# A nanobody against an ASCH domain-containing protein

Target sequence: MRYEMGLYNKPFQSIQLGKKVYEVRLYDRKRQLIKQDDEIVFTNLTTAETMAVKVTEIKRYESFKAMYEQIDKKLFDCEELSIKEMLESTYGIYTKEQEKEWGTVAIGVEVIK

Starting nanobody (VHH) sequence: DVQLVESGGGLVQPGGSLRLSCAASGFTSDNPMMGWFRQAPGKEREFIGAIRWIDGGTYYAISERGRFTISRDNSKNTLYLQMNSLRPEDTAVYYCAADLGGDPLDVIIGEPDYWGQGTLVTVSS

Backbone model:
Amino acid sequence: MRYEMGLYNKPFQSIQLGKKVYEVRLYDRKRQLIKQDDEIVFTNLTTAETMAVKVTEIKRYESFKAMYEQIDKKLFDCEELSIKEMLESTYGIYTKEQEKEWGTVAIGVEVIK
Amino acid sequence: DVQLVESGGGLVQPGGSLRLSCAASGFTSDNPMMGWFRQAPGKEREFIGAIRWIDGGTYYAISERGRFTISRDNSKNTLYLQMNSLRPEDTAVYYCAADLGGDPLDVIIGEPDYWGQGTLVTVSS
Repeated sequence: MRYEMGLYNKPFQSIQLGKKVYEVRLYDRKRQLIKQDDEIVFTNLTTAETMAVKVTEIKRYESFKAMYEQIDKKLFDCEELSIKEMLESTYGIYTKEQEKEWGTVAIGVEVIK
Repeated sequence: DVQLVESGGGLVQPGGSLRLSCAASGFTSDNPMMGWFRQAPGKEREFIGAIRWIDGGTYYAISERGRFTISRDNSKNTLYLQMNSLRPEDTAVYYCAADLGGDPLDVIIGEPDYWGQGTLVTVSS
């Protein structure tokens, strides 16, 4: 299956360069459809550039804190950030109520071509 | 069934203001993302901004410079777009949109679950 998702410019470029390996989302109804070996077409929200990636794995966590404590920060391209700083950024996008409702997912991605 | 009905479009002079409404019904979630888009004749649909319903967190297009304000009224299930300092290039059909998953990036990329029928705004002297 093939899915479309948006990314801000910095994480888009990081995935494109192979530095960011895991994309972080709520495990909402749309993300629950995504399986290993599916394709995602990311759209850069700043430039409109697209890139296709293959889903390499799906890792679910009950919270973003649990995810960030269990996956090496380098794989999010966040080596310079504390977990507290990563959580502050994440909760600027999602609420704790959403996190509790849906849970979270780290989507392993690899650029196609 | 989810329904989104825009209203408040019409003819307005340059420099004027207009408030669009989007009446929403039929949601199975109490925390949708809702947003506004527009499409000028011969152009692609353009994201304006979105709001997360439960807490009112707003997201605006990067190109947006503060002339437009998104708000909501939970008691009326209504989304608003306040447009100020209107210019002829703001002439477009304005669309309300909703996403029940709550991921703001789905709305921003133009992939919401539901669209309204649109309301025409014409800015002309």

Residues are numbered sequentially along each chain, not by an antibody scheme. All structures and outcomes here are predictions, with no affinity measurements behind them.

## The site

The target presents a basic cluster, R25, K30 and R31, with acidic D28 among them. The binder meets it with CDR3 aspartates: D103 pairs with target R25 and R31, D106 with target K30 and R31, and D99 and D113 with target K30.

The same loop supplies nonpolar contacts. Binder P104 rests on target I93, L105 on target G6, Y8 and L45, I108 on target L45, and I109 on target E4 and M5. From CDR2, binder R52 hydrogen-bonds to the backbone of target I93. Each mutant is compared with the working design, the best so far.

## D106E

The binder mutation D106E is disfavored by the calculation. The aspartate forms salt bridges with target K30 and R31 while lying near target D28, but the glutamate mutant cannot be placed reliably. Since the charge is unchanged, the extra methylene may put the carboxylate out of register with these charged neighbors.

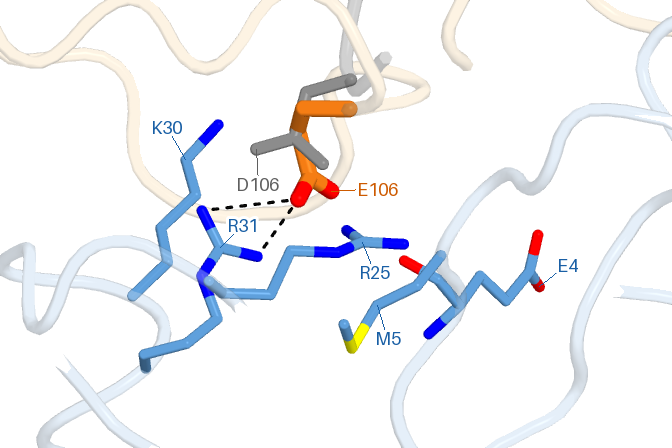
D106E beside target K30 and R31, with the old side chain in gray, the new one in orange and target residues in blue. Each close-up shows one of several predicted models, with close polar atoms joined by dashes; the text follows the consensus of the predictions, so the two can differ.

## D103Q and I109V

Together, D103Q and I109V are computed to be strongly unfavorable, and no dependable binding geometry emerges. Glutamine lacks the charge that pairs binder D103 with target R25 and R31, while valine offers less surface to target E4 and M5. The lost charge is the likelier cause, though the two mutations are not separated.

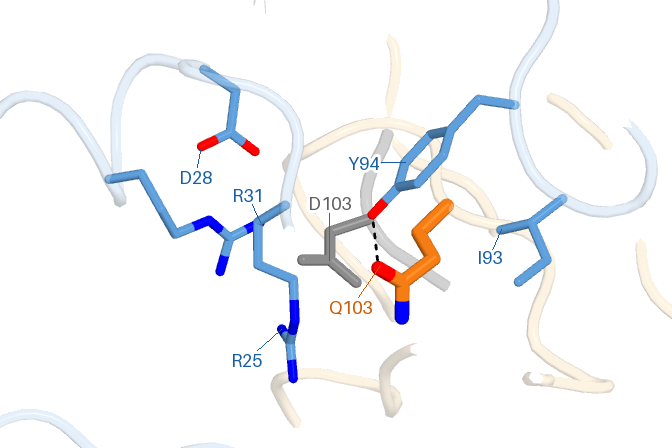
D103Q with target R25, D28, R31, I93 and Y94.

## L105P

The calculation strongly disfavors L105P. The leucine lies against target G6, Y8 and L45, whereas the mutant's position on the target is uncertain. Proline shortens the side chain and restricts the backbone, and either effect could disturb CDR3.

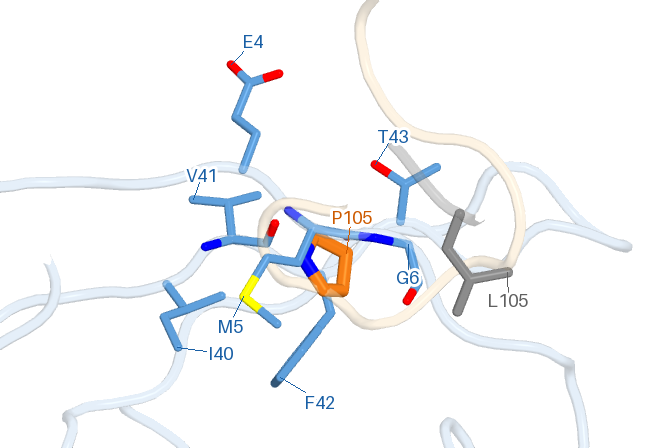
L105P, superimposed on the earlier design's pose, near target E4 to G6 and I40 to T43.

## G101R and E111K

Combining G101R with E111K is strongly disfavored. Binder G101 grazes target D28 and R29, and binder E111 sits near target E4 while its backbone hydrogen-bonds to target K30. Positive side chains could in principle complement those acids, yet no reliable complex results. Repulsion from the nearby basic cluster may outweigh any such gain.

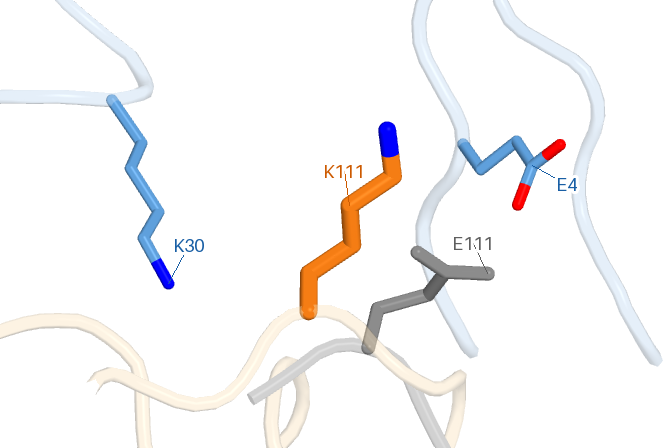
E111K with target E4 and K30.

## G57Y

G57Y, in the binder's CDR2, is favored by the calculation and gives the new working design. Neither glycine nor tyrosine keeps a steady contact with the target. Elsewhere, binder N31 gains packing against target Q98 and a hydrogen bond to target E101, while binder D99 approaches the like charge of target D28 and D103 loses its packing against target R31. The benefit appears indirect, and the contacts do not show how tyrosine causes it.

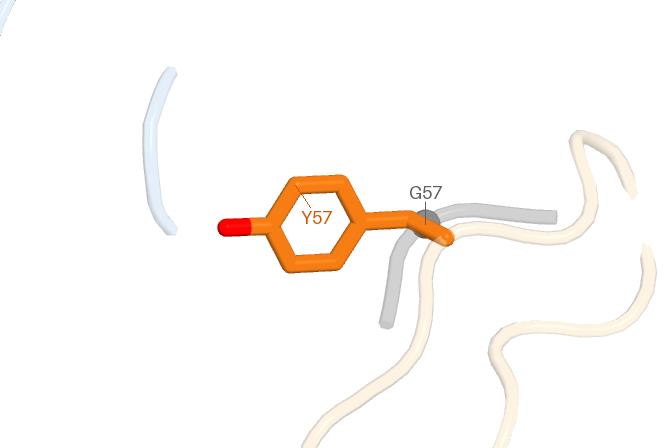
G57Y, with no target residue near enough to be drawn.

## M33L and L105R

The mutant carrying M33L and L105R is computed to be about neutral and is not kept. Binder position 33 makes no lasting contact in either form. R105 preserves the leucine's current contacts with target G6, Y8 and R25, reaches target L45 and I93, and adds a salt bridge to target E23 and a hydrogen bond to target Y94. These gains may be offset by its proximity to positive target R25 and the loss of binder N31's hydrogen bond to target E101.

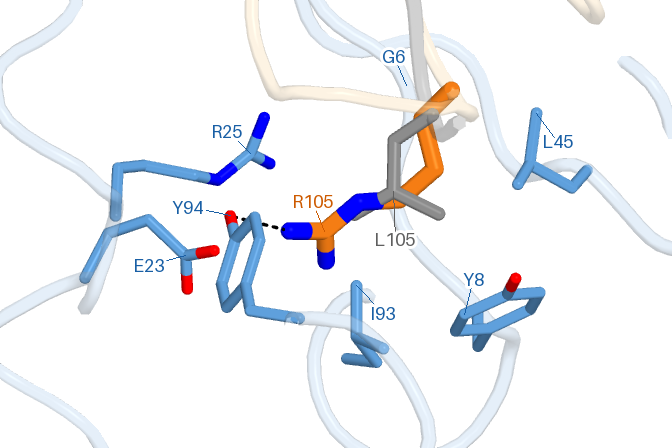
L105R among target G6, Y8, E23, R25, L45, I93 and Y94.

## D30S and D106E

D30S paired with D106E is computed to be highly unfavorable. Binder D30, in CDR1, has a backbone hydrogen bond with target E101 despite their like charges, and binder D106 bridges target K30 and R31. The mutant yields no trustworthy pose. D106E, already disfavored alone, probably contributes, while the serine's share is unknown.

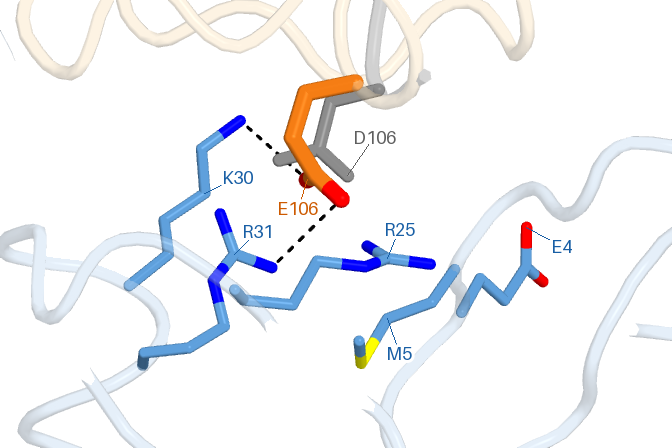
D106E with target E4, M5, R25, K30 and R31.

## D55N

The calculation disfavors D55N. Binder D55 only brushes target T95, and the asparagine has no steady contact, yet the nanobody adopts a different pose. So small a local loss does not explain the result.

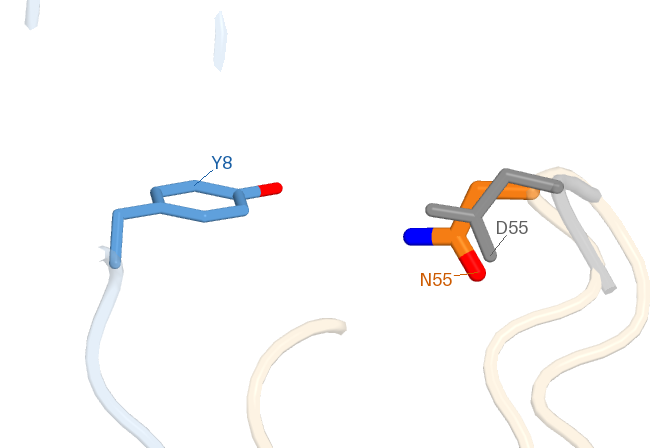
D55N near target Y8, with the earlier binder superimposed on the new pose.

## P104F

P104F is strongly disfavored by the calculation. The proline rests on target I93, but with phenylalanine the binder has no well-defined placement. Proline may hold CDR3 in a useful shape, or the aromatic ring may be too large for the space.

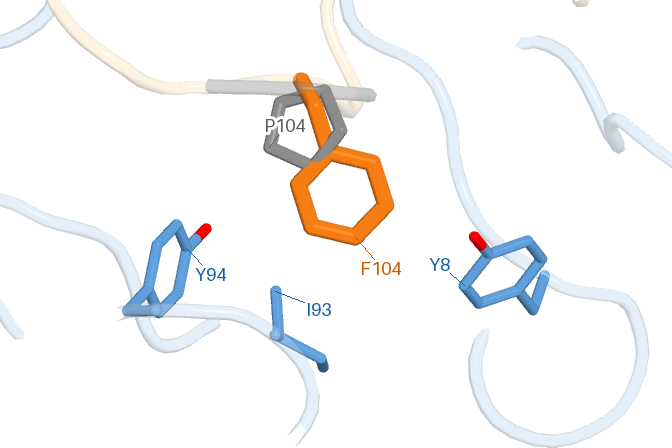
P104F with target Y8, I93 and Y94.

## D30R and G101S

The combination of D30R and G101S is computed to be unfavorable. Binder R30 replaces a like-charge approach to target E101 with a salt bridge. Binder G101 lightly contacts target L26, D28, Q98 and W102, of which serine retains only D28. The overall pose also changes, so an attractive new ion pair is a poor guide to the whole interface.

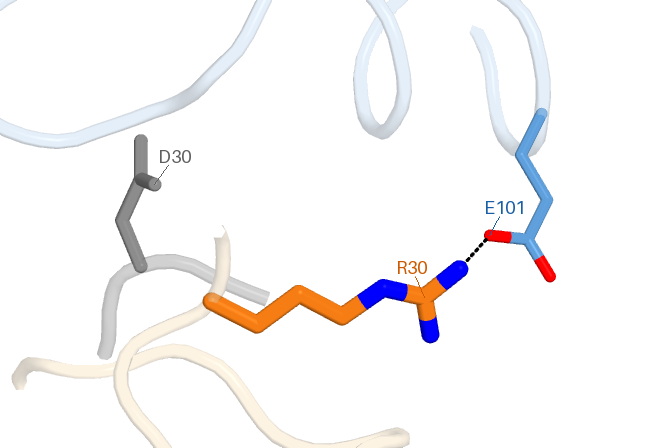
D30R beside target E101, with the earlier binder superimposed on the new pose.

## D30R and E111Q

The calculation favors D30R with E111Q, and both join G57Y in the working design. Here binder R30 only skims target E101, but the like-charge pairing is gone. Binder Q111 keeps the packing against target E4 and the backbone hydrogen bond to target K30, and now hydrogen-bonds to E4 as well. Relief of repulsion between acids plausibly explains the gain, although neither mutation is tested alone.

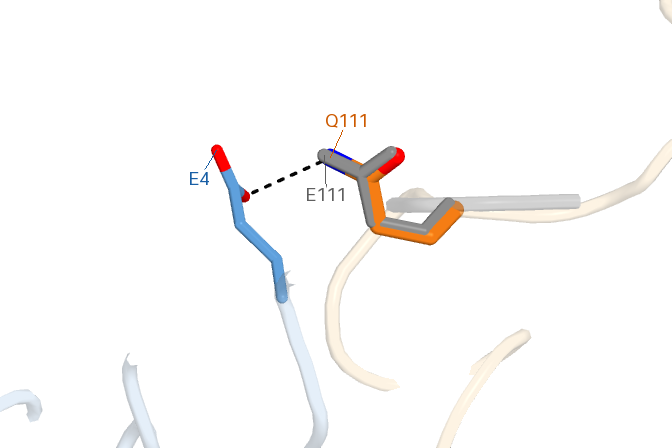
E111Q beside target E4.

## P104F and L105P

Introduced together, P104F and L105P are strongly disfavored. Binder position 104 trades packing against target I93 for a marginal contact with target Y8, and position 105 keeps target G6 and Y8 but exchanges R25 for L45. The pose shifts, and binder D103 loses its hydrogen bond and packing with target Y94. The outcome agrees with that of each single mutant.

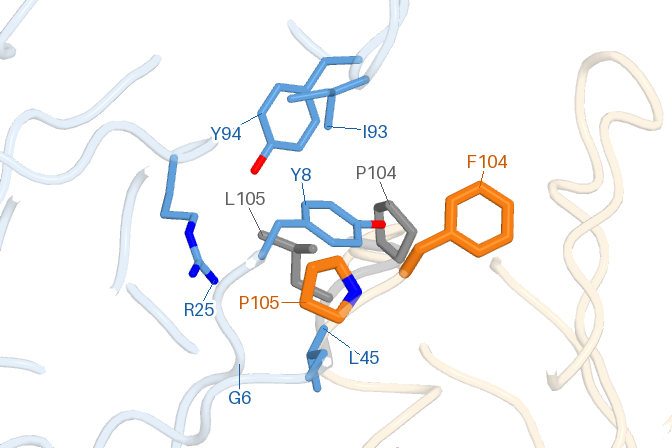
P104F and L105P with target G6, Y8, R25, L45, I93 and Y94.

## L105W

L105W is computed to be unfavorable. Tryptophan retains the contacts with target G6, Y8 and R25 and adds L45 and I93, while binder D103 and D106 gain packing against the basic cluster. However, the hydrogen bonds from binder N31 to target E101 and from binder D103 to target Y94 disappear, as does binder R52's contact with target T95. The bulky ring seems to fit at the expense of other interactions.

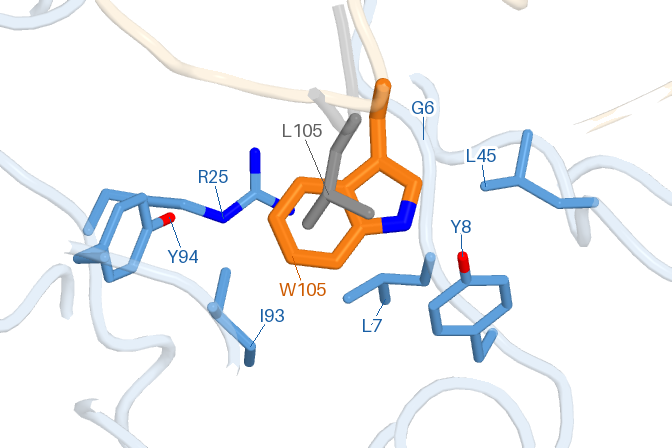
L105W among target G6, Y8, R25, L45, I93 and Y94.

## D106Y

The calculation weighs heavily against D106Y. Tyrosine cannot reproduce the aspartate's salt bridges to target K30 and R31, and the mutant has no credible docked arrangement. Taken with D106E, this suggests that both negative charge and short reach matter here.

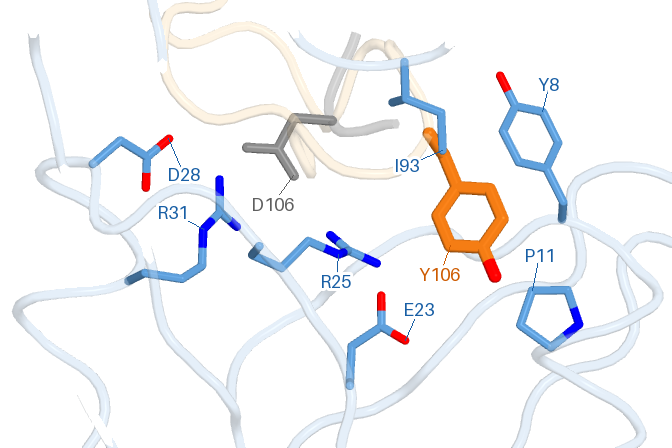
D106Y, superimposed on the earlier design's pose, near target Y8, E23, R25, D28 and R31.

## G56D and L100E

G56D with L100E is computed to be favorable, and both are carried into the working design. Binder position 56 has no steady contact before or after. Binder L100 grazes target W102, and glutamate also brushes target R29, which gains a hydrogen bond from binder T28. Added negative charge may suit this basic neighborhood, but the direct contacts are too slight to settle the cause or apportion credit.

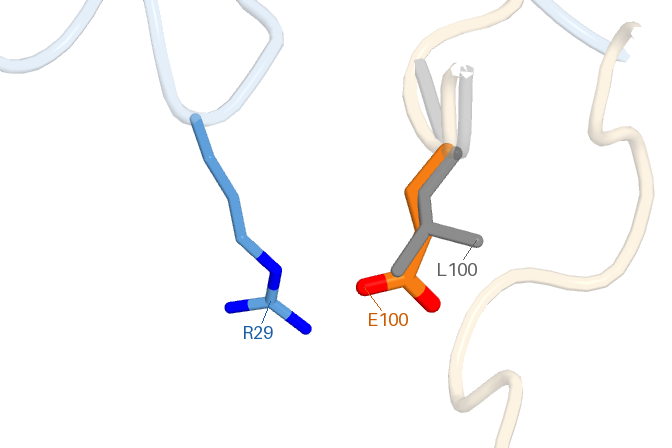
L100E beside target R29.

## D55N and L105H

The mutant with D55N and L105H is strongly disfavored. Local contacts change little: N55 still brushes target T95, and H105 lies against target G6, Y8 and R25 as leucine does. Binder I62 gains a contact with target T46, but binder T28 loses its hydrogen bond to target R29, and D103 its hydrogen bond and packing with target Y94. These losses may matter, and because D55N is unfavorable alone, histidine cannot take all the blame.

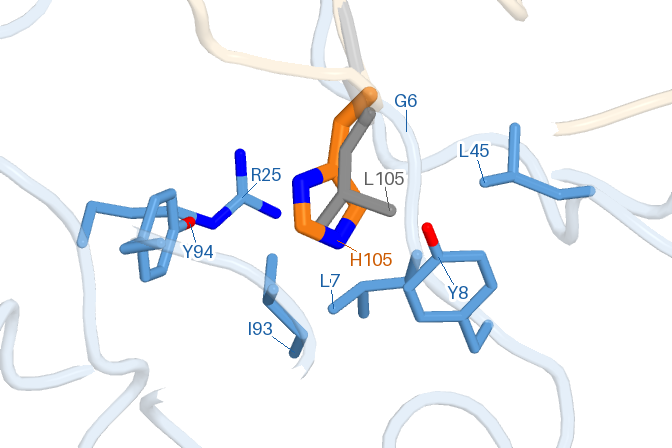
L105H among target G6, Y8, R25, L45, I93 and Y94.

## The resulting design

The best design carries D30R, G56D, G57Y, L100E and E111Q. The calculation strongly favors it over the starting nanobody, and its interface is predicted with moderate confidence.

Final sequence: DVQLVESGGGLVQPGGSLRLSCAASGFTSRNPMMGWFRQAPGKEREFIGAIRWIDDYTYYAISERGRFTISRDNSKNTLYLQMNSLRPEDTAVYYCAADEGGDPLDVIIGQPDYWGQGTLVTVSS

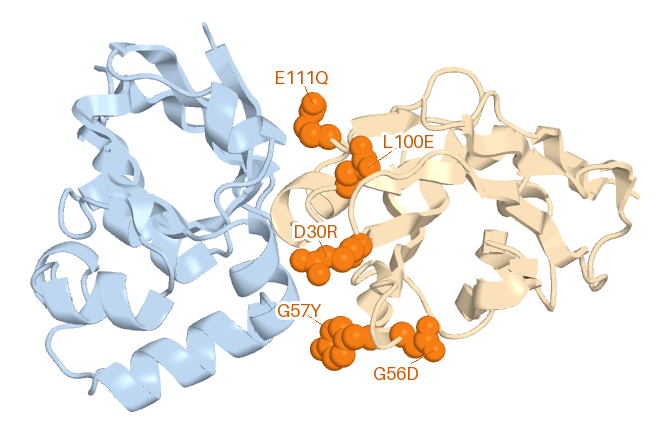
The whole complex, with the target in pale blue, the binder in pale orange and side chains that differ from the start as orange spheres.

## What the target asks of a binder

The predictions favor an acidic CDR3 facing target R25, K30 and R31, with aspartates at binder positions 99, 103, 106 and 113. The evidence is clearest at 106, where even glutamate is disfavored. Beside these charges, binder P104, L105, I108 and I109 supply the nonpolar packing. Leucine suits position 105, and flexible arginine appears tolerated there alongside M33L. Binder residues 28 to 31, R52 and I54 extend the interface to target R29 and the stretch from I93 to W102.

At the margins, the favored designs replace the acids facing target E4 and E101 with binder Q111 and R30, and carry Y57, D56 and E100, whose roles look largely indirect. Of these, only Y57 is supported on its own. The predictions argue against phenylalanine at binder position 104, proline or tryptophan at 105, tyrosine at 106 and asparagine at 55. On the weaker evidence of paired mutations, they also discourage histidine at 105, neutralizing D103, and placing positive charges at 101 and 111.